The target is region 2 of a sigma-70 protein from Sphingobacterium nematocida. Its binding site is a mostly helical surface that mixes aromatic and charged side chains. The binder is an antibody Fv, numbered sequentially along each chain.

Target sequence: MIVKTNMPTTIDTYWDKFLNGDKFAFEQIYRSLVPQLYEYGMRHYKDETLVRDAIQDVFVKFWESRAKLKNITSPKHYLLVAMKKRP

Starting binder: VH: QVQLQESGPGLVKPSETLSLTCTVSGGSIRFYYLSWIRQPPGKGLEWIGYIFLSAVTIYNPSLKSRVTISVDTAKNQFSLNLNSVTAADTAVYYCAREGFELFIPLFGAHDLHVWGQGTPVTVSS VL: DIVMTQSPLSLPVTPGEPASMSCRSSQSLLYDDGYNLLDWYLQKPGQSPQLLIYLASNRFSGVSDRFSGSGSGTNFTLKISRVEAEDVGVYYCMQNFQNSYTFGPGTKVDIK

Predicted starting complex, target first:
């Protein structure tokens, strides 16, 4: 029996549409990743206001850079790295 | 409380440019859809366009050749320019700010959808 | 372009009674993920429009549970389980399936 371990994630389902500028796809990717970015941010910033600002800022840049993202393998990792690089 | 207020001339001559400004108080404009909507007298709502993430504009195809929406982040404002107006452009003009409904527990849900009061504009000689 | 229609255009109602109105789109609003990209707005007399329902069936924050949305694809319904005086106004559906939005013509609800 082959177990299909590639259960659709929100990211996989919406990725091609997001790259093509579909705003609903972007919103759904945001929803799927925010909990993880929030957990990371609270561990490192210790300040909820700073975490909220950081998450919004990295997602704005994520949208703006989408033309350059077609070859990345992990959008989650990309966004986590962007969170770590904030001053 | 986030509030939006439209400002600009209430009377514009045909063939001129209609220019309106929306001032946002009590909140940011950066991570939002910033929209203009109009309503001709006695008629329904017509979406004009929005600017998204302070950079990406999407316009109603029927108005696209005449419309520009822009942002002034320093003043916390966004603006509408509609060129070459005619009497058909007479309407109440609304601005609106719409956020993502993704962080409701963190950002407060009521701030996600806010409209201005609307400003009447008449195009007449 | 997606054409939106609404019926009835005028809906006289009696306080305390249920009310129902419909919205139809010329193309399916059903996204690949199963969401219907259709919103409902209410414009009360002399006021700006306010969001009632998003994604066809979800009530916006602070909206009374007397309001419910349903439907899929090209046919959508807004119901008020028990009409109150403050429900008077024009109800618009709006598609956001495309990046460019389209409103329906509206259903005007008045107390009879």
């Amino acid at each position: 029996m082959i177990v299909k371990t590639n259960m659709p994630t929100t990211i996989d389902t919406y990725w091609d549409k997001f790259l093509n500028g579909d705003k609903f796809a972007f919103e759904q990717i945001y929803r799927s990743l925010v909990p993880q970015l929030y957990e990371y941010g609270m561990r490192h910033y210790k300040d909820e206001t700073l975490v909220r600002d950081a998450i919004q800022d990295v997602f704005v840049k994520f949208w703006e850079s989408r033309a350059k993202l077609k070859n990345i393998t992990s959008p989650k990792h990309y966004l986590l790295v962007a969170m770590k690089k904030r001053p | 409380q986030v509030q939006l207020q439209e400002s600009g001339p209430g009377l514009v001559k045909p063939s001129e440019t209609l220019s309106l400004t929306c001032t946002v108080s009590g909140g940011s404009i950066r991570f939002y859809y910033l929209s203009w909507i109009r309503q001709p007298p006695g008629k329904g709502l017509e979406w004009i366009g929005y600017i998204f993430l302070s950079a990406v504009t999407i316009y109603n195809p029927s108005l696209k050749s005449r419309v520009t929406i822009s942002v002034d982040t320093a003043k916390n404002q966004f603006s509408l320019n509609l060129n070459s107006v005619t009497a058909a452009d007479t309407a109440v003009y609304y601005c609106a700010r719409e956020g993502f409904e993704l962080f409701i527990p963190l950002f407060g849900a009521h701030d996600l959808h806010v409209w201005g009061q609307g400003t009447p504009v008449t195009v007449s000689s | 372009d997606i054409v939106m229609t609404q019926s009835p255009l005028s809906l006289p109602v009696t306080p305390g009674e249920p009310a129902s109105m419909s919205c139809r789109s010329s193309q399916s609003l059903l996204y690949d993920d199963g969401y219907n990209l259709l919103d409902w707005y209410l414009q009360k007399p002399g006021q700006s429009p306010q969001l009632l329902i998003y994604l066809a069936s979800n009530r916006f924050s602070g909206v009374s549970d007397r309001f419910s949305g349903s439907g899929s694809g090209t046919n959508f319904t807004l119901k008020i389980s028990r009409v109150e005086a403050e429900d008077v106004g024009v109800y618009y559906c709006m598609q956001n399936f495309q990046n460019s939005y389209t409103f329906g013509p509206g259903t005007k609800v008045d107390i009879k």

All structures and binding changes here come from a model's predictions, not from measurement. Each mutant is compared with the parent, the best design so far.

## Heavy-chain L102W

Q: Leu102 in CDR-H3 packs on target Tyr30. Is L102W predicted to weaken or strengthen binding?

A: Neither; it's about steady. Tryptophan keeps Tyr30 and reaches target Val34, but heavy-chain Phe100 loses target Phe26, which may offset the gain. Leucine stays.

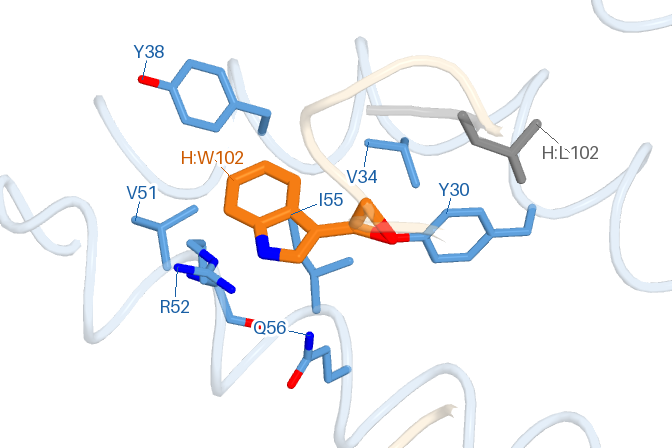
Heavy-chain L102W near target Tyr30 and Val34, with the old side chain gray, the new one orange and target residues blue. These views use one predicted model apiece and draw its polar contacts as dashes; the text goes by what most predictions agree on, which may be fewer bonds.

## Light-chain Y31F

Q: Tyr31 in CDR-L1 packs on target Tyr14, Lys17, Asp22 and Phe24, and hydrogen-bonds to Asp22. Is Y31F a predicted gain, loss or wash?

A: A loss. The model cannot place this mutant reliably. Phenylalanine lacks only the hydroxyl, so the bond to Asp22 probably matters.

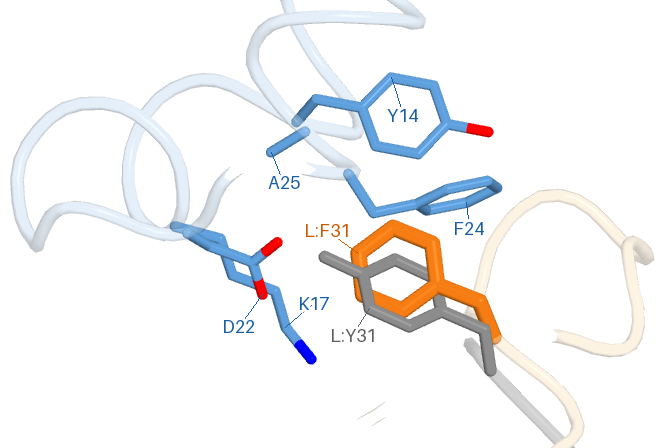
Light-chain Y31F laid onto the parent's pose, beside target Tyr14, Lys17, Asp22 and Phe24.

## Heavy-chain F31L

Q: Phe31 in CDR-H1 rests against target Tyr30, Gln56, Phe59 and Val60. Does F31L improve on the parent's predicted binding?

A: No, it's on par. Leucine trades Phe59 and Val60 for target Arg52 and makes a backbone hydrogen bond to Gln56, while heavy-chain Arg30 gains a salt bridge to target Asp53. A smaller hydrophobic residue seems adequate, but the parent stands.

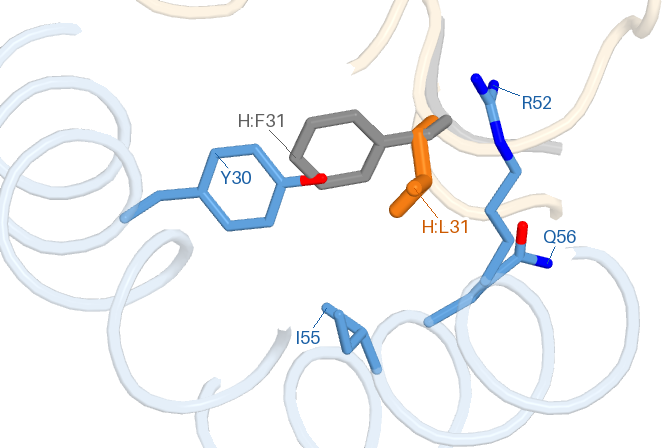
Heavy-chain F31L near target Tyr30, Arg52 and Gln56.

## Heavy-chain Y33F

Q: Tyr33 in CDR-H1 packs on target Lys23 and hydrogen-bonds to Glu27. Should we expect Y33F to strengthen or weaken binding?

A: Neither, so tyrosine stays. The ring still meets Lys23, the hydrogen bond disappears, and the pose shifts, rearranging nearby contacts. This hydroxyl appears dispensable.

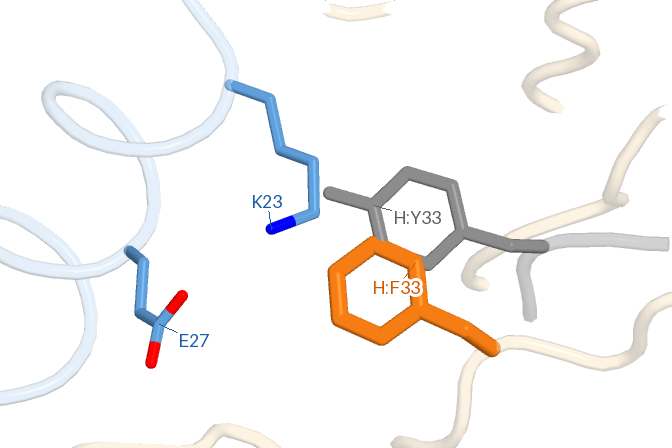
Heavy-chain Y33F with target Lys23 and Glu27.

## Heavy-chain F52N

Q: Phe52 in CDR-H2 lies against target Phe26 and Trp63. Quick check on F52N: predicted gain, loss or wash?

A: Loss, with no dependable pose. A small polar amide is probably a poor partner for two aromatic rings.

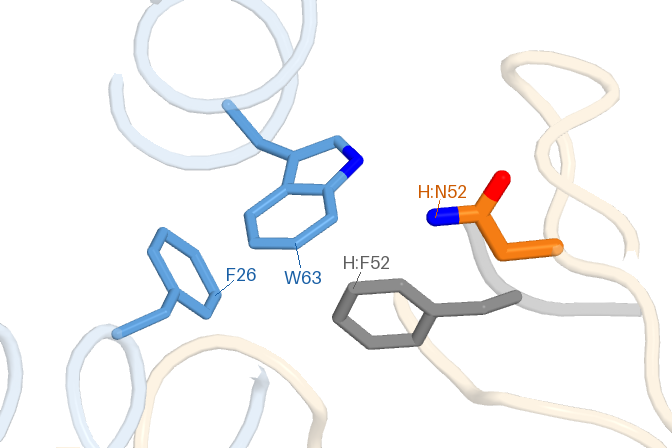
Heavy-chain F52N laid onto the parent's pose, beside target Phe26 and Trp63.

## Light-chain Y31G

Q: Y31G removes the side chain that touches target Tyr14, Lys17, Asp22 and Phe24. Is it a predicted improvement?

A: No, it's a step backward, and the binder's position becomes uncertain. Both glycine and phenylalanine lack the hydroxyl that bonds to Asp22, a likely shared cause; glycine also gives up the ring.

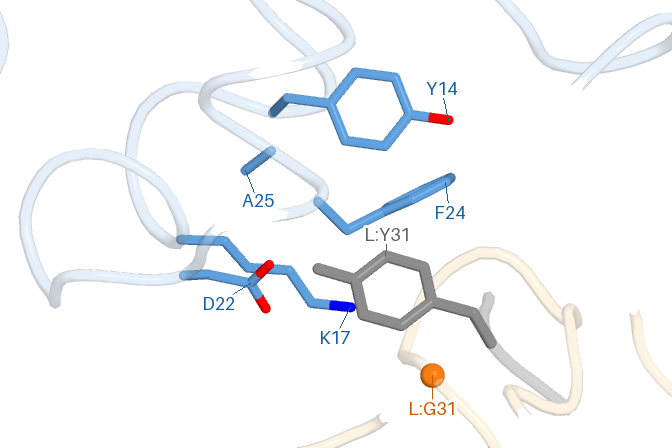
Light-chain Y31G near target Tyr14, Lys17, Asp22 and Phe24.

## Heavy-chain L106P

Q: Leu106 in CDR-H3 contacts target Tyr38, Glu48 and Arg52. Does L106P weaken or strengthen modelled binding?

A: It strengthens it, and this mutant becomes the parent. Proline makes no lasting target contact. The pose shifts: heavy-chain Arg30 gains bonds to target Asp53 and Gln56, while heavy-chain Phe31 and Leu53 lose some packing. Proline may help by restricting the loop's shape, though the contacts alone don't explain the gain.

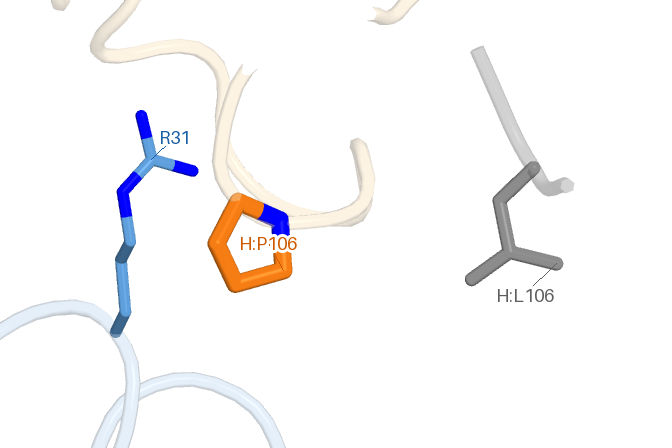
Heavy-chain L106P with target Arg31.

## Light-chain L37Y

Q: Leu37 in CDR-L1 packs on target Phe24. Is L37Y expected to be a gain, a loss or a wash?

A: A loss. Tyrosine still touches Phe24, but the binder moves. Heavy-chain Tyr50 gains a hydrogen bond to target Lys23, while light-chain Asp33 and Tyr101 lose packing on target Tyr14 and Lys23, respectively. The larger ring may crowd this patch.

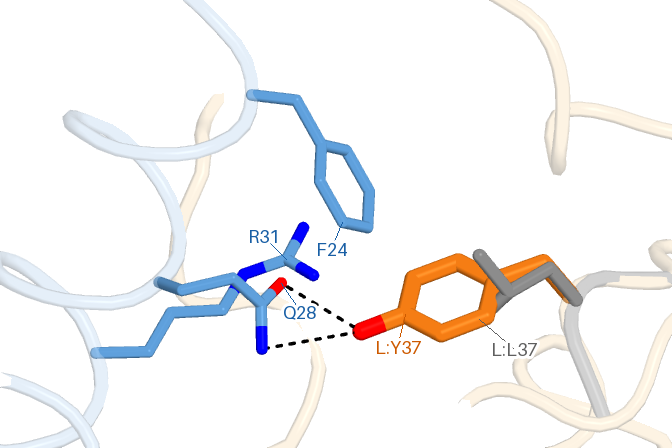
Light-chain L37Y near target Phe24, Gln28 and Arg31.

## Heavy-chain F52G

Q: F52G takes away the ring that meets target Phe26 and Trp63. Does it improve predicted binding?

A: No, it's a large step backward, and no reliable pose emerges. Asparagine costs something here and glycine costs more, suggesting a need for hydrophobic bulk.

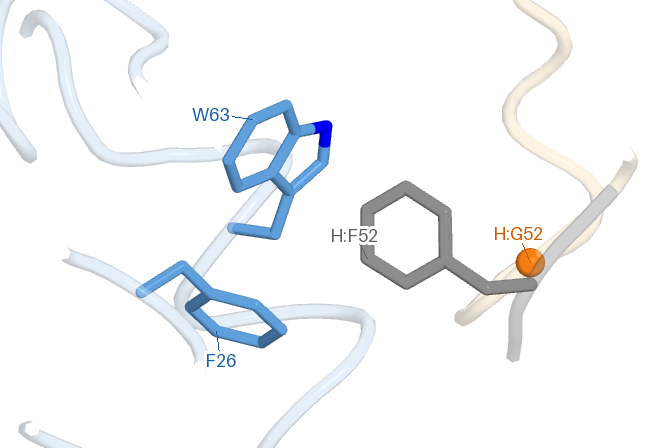
Heavy-chain F52G laid onto the parent's pose, beside target Phe26 and Trp63.

## Heavy-chain V56I

Q: Val56 in CDR-H2 touches target Trp63. Is V56I predicted to weaken or strengthen binding?

A: It strengthens it greatly and is carried forward. The pose shifts, yet isoleucine's partner is still Trp63. The extra carbon may fit the broad indole ring more snugly, but the contacts don't account for so large a gain.

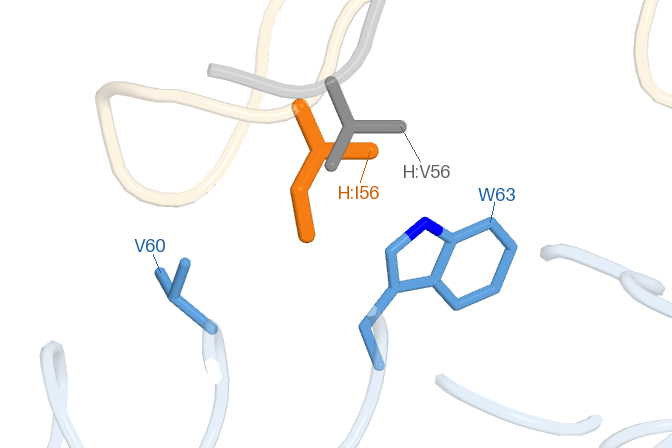
Heavy-chain V56I with target Val60 and Trp63.

## Heavy-chain G99T

Q: Gly99 in CDR-H3 has no stable contact with the target. G99T: predicted gain, loss or wash?

A: Loss. Threonine finds no steady partner either. As the pose shifts, heavy-chain Ile104 gains target Val34 and heavy-chain Leu102 loses target Arg31. A branched side chain may disturb a loop shape that glycine allows.

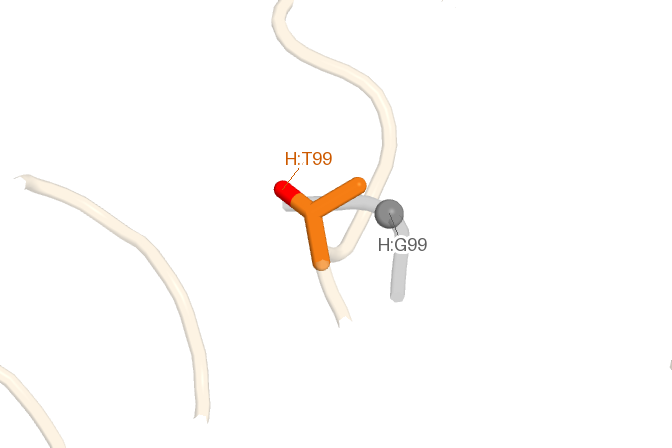
Heavy-chain G99T, with no target residue close enough to draw.

## Heavy-chain R30D

Q: Arg30 in CDR-H1 forms a salt bridge with target Asp53. Is the charge reversal R30D a predicted improvement?

A: Yes, an improvement, and the new parent. Aspartate pairs with target Arg52 instead. Heavy-chain Ser28 and Ser54 gain hydrogen bonds to target Arg52 and Gln56, respectively, and heavy-chain Leu102 takes over from Phe31 on target Tyr30. This patch offers both charges, and the short acid seems to support a better polar network.

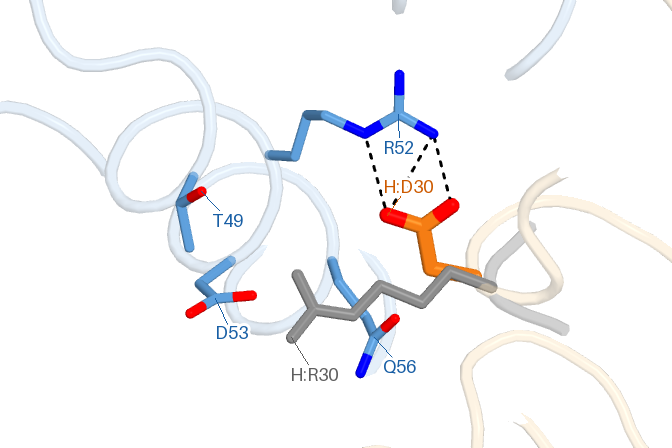
Heavy-chain R30D near target Arg52, Asp53 and Gln56.

## Heavy-chain G99T with Asp30

Q: Gly99 still has no steady target contact in this parent. Does G99T now weaken or strengthen computed binding?

A: It weakens it again. Threonine stays out of contact. Heavy-chain Phe31 and Phe100 gain target Tyr30, but the new bonds from heavy-chain Ser28, Asp30 and Ser54 vanish. A loss in both parents suggests an indirect effect through the loop.

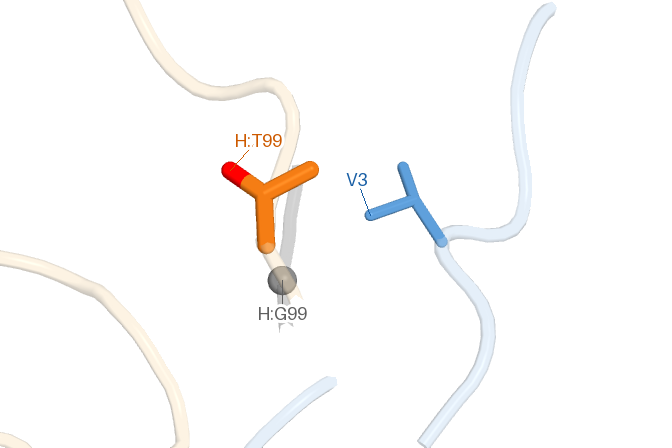
Heavy-chain G99T with target Val3.

## Heavy-chain F31R

Q: Phe31 now packs on target Arg52, Ile55 and Gln56. Is F31R a gain, loss or wash in the model?

A: A loss. Arginine packs on Arg52 and hydrogen-bonds to its backbone, but brings two positive charges together. The pose shifts, and heavy-chain Ser28 and Asp30 lose their bonds to Arg52. Since leucine is tolerated in an earlier parent, repulsion is a likelier cause than the missing ring.

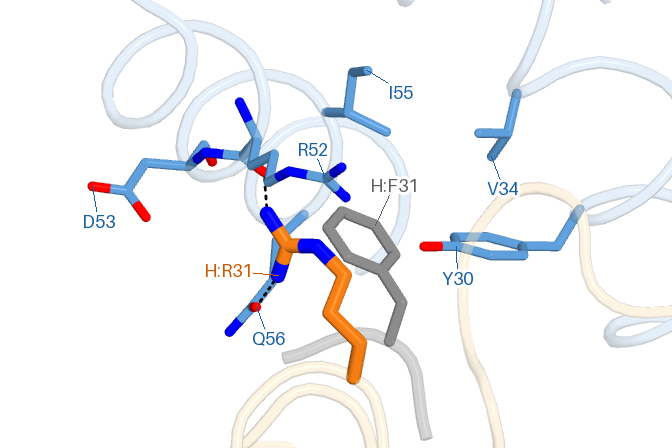
Heavy-chain F31R near target Arg52, Ile55 and Gln56.

## Heavy-chain F100V

Q: Phe100 in CDR-H3 lies against target Glu27 and Arg31. Is F100V expected to bind better than the parent?

A: No, it's on par, and phenylalanine stays. Valine keeps only Arg31, so the packing on Glu27 apparently adds little.

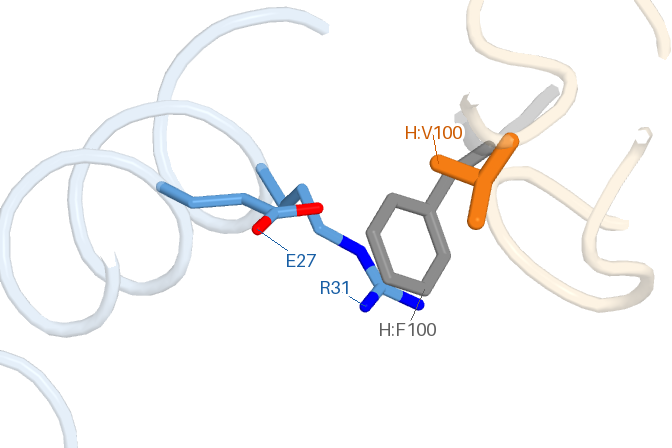
Heavy-chain F100V with target Glu27 and Arg31.

## Light-chain D32W

Q: Asp32 in CDR-L1 forms a salt bridge with target Lys17. Does D32W weaken or strengthen predicted binding?

A: It weakens it sharply, leaving no trustworthy pose. Tryptophan removes the charge and adds considerable bulk, and either could be responsible.

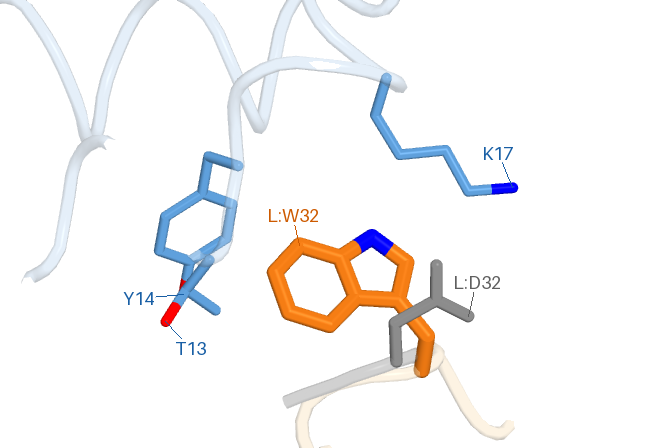
Light-chain D32W near target Thr13, Tyr14 and Lys17.

## What the target wants

The best design carries heavy-chain R30D+V56I+L106P. It is predicted to bind far better than the start, with moderate confidence in the modelled interface.

Final binder: VH: QVQLQESGPGLVKPSETLSLTCTVSGGSIDFYYLSWIRQPPGKGLEWIGYIFLSAITIYNPSLKSRVTISVDTAKNQFSLNLNSVTAADTAVYYCAREGFELFIPPFGAHDLHVWGQGTPVTVSS VL: DIVMTQSPLSLPVTPGEPASMSCRSSQSLLYDDGYNLLDWYLQKPGQSPQLLIYLASNRFSGVSDRFSGSGSGTNFTLKISRVEAEDVGVYYCMQNFQNSYTFGPGTKVDIK

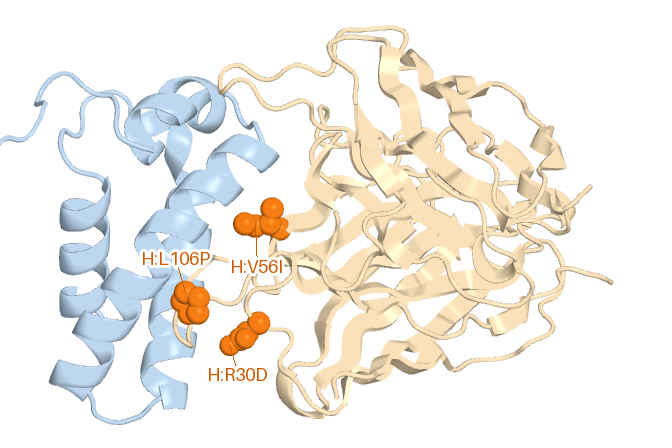
The final complex, with the target pale blue, the binder pale orange and the mutated side chains as orange spheres.

In the light chain, the predictions favor Tyr31 with its hydroxyl on target Asp22, Asp32 opposite target Lys17, and leucine over tyrosine at 37 against target Phe24.

In the heavy chain, they favor hydrophobic side chains on the target's aromatic patch: Phe52, which finishes against Phe26 and Tyr30, and Ile56 on Trp63. Near target Arg52, they favor an acid at 30 and an uncharged, hydrophobic residue at 31. CDR-H3 does best with Gly99 and Pro106, which probably shape the loop. Heavy-chain positions 33, 100 and 102 tolerate the substitutions tried.

The predictions argue against shrinking heavy-chain Phe52, adding positive charge beside target Arg52, or stripping the polar groups from light-chain Tyr31 and Asp32.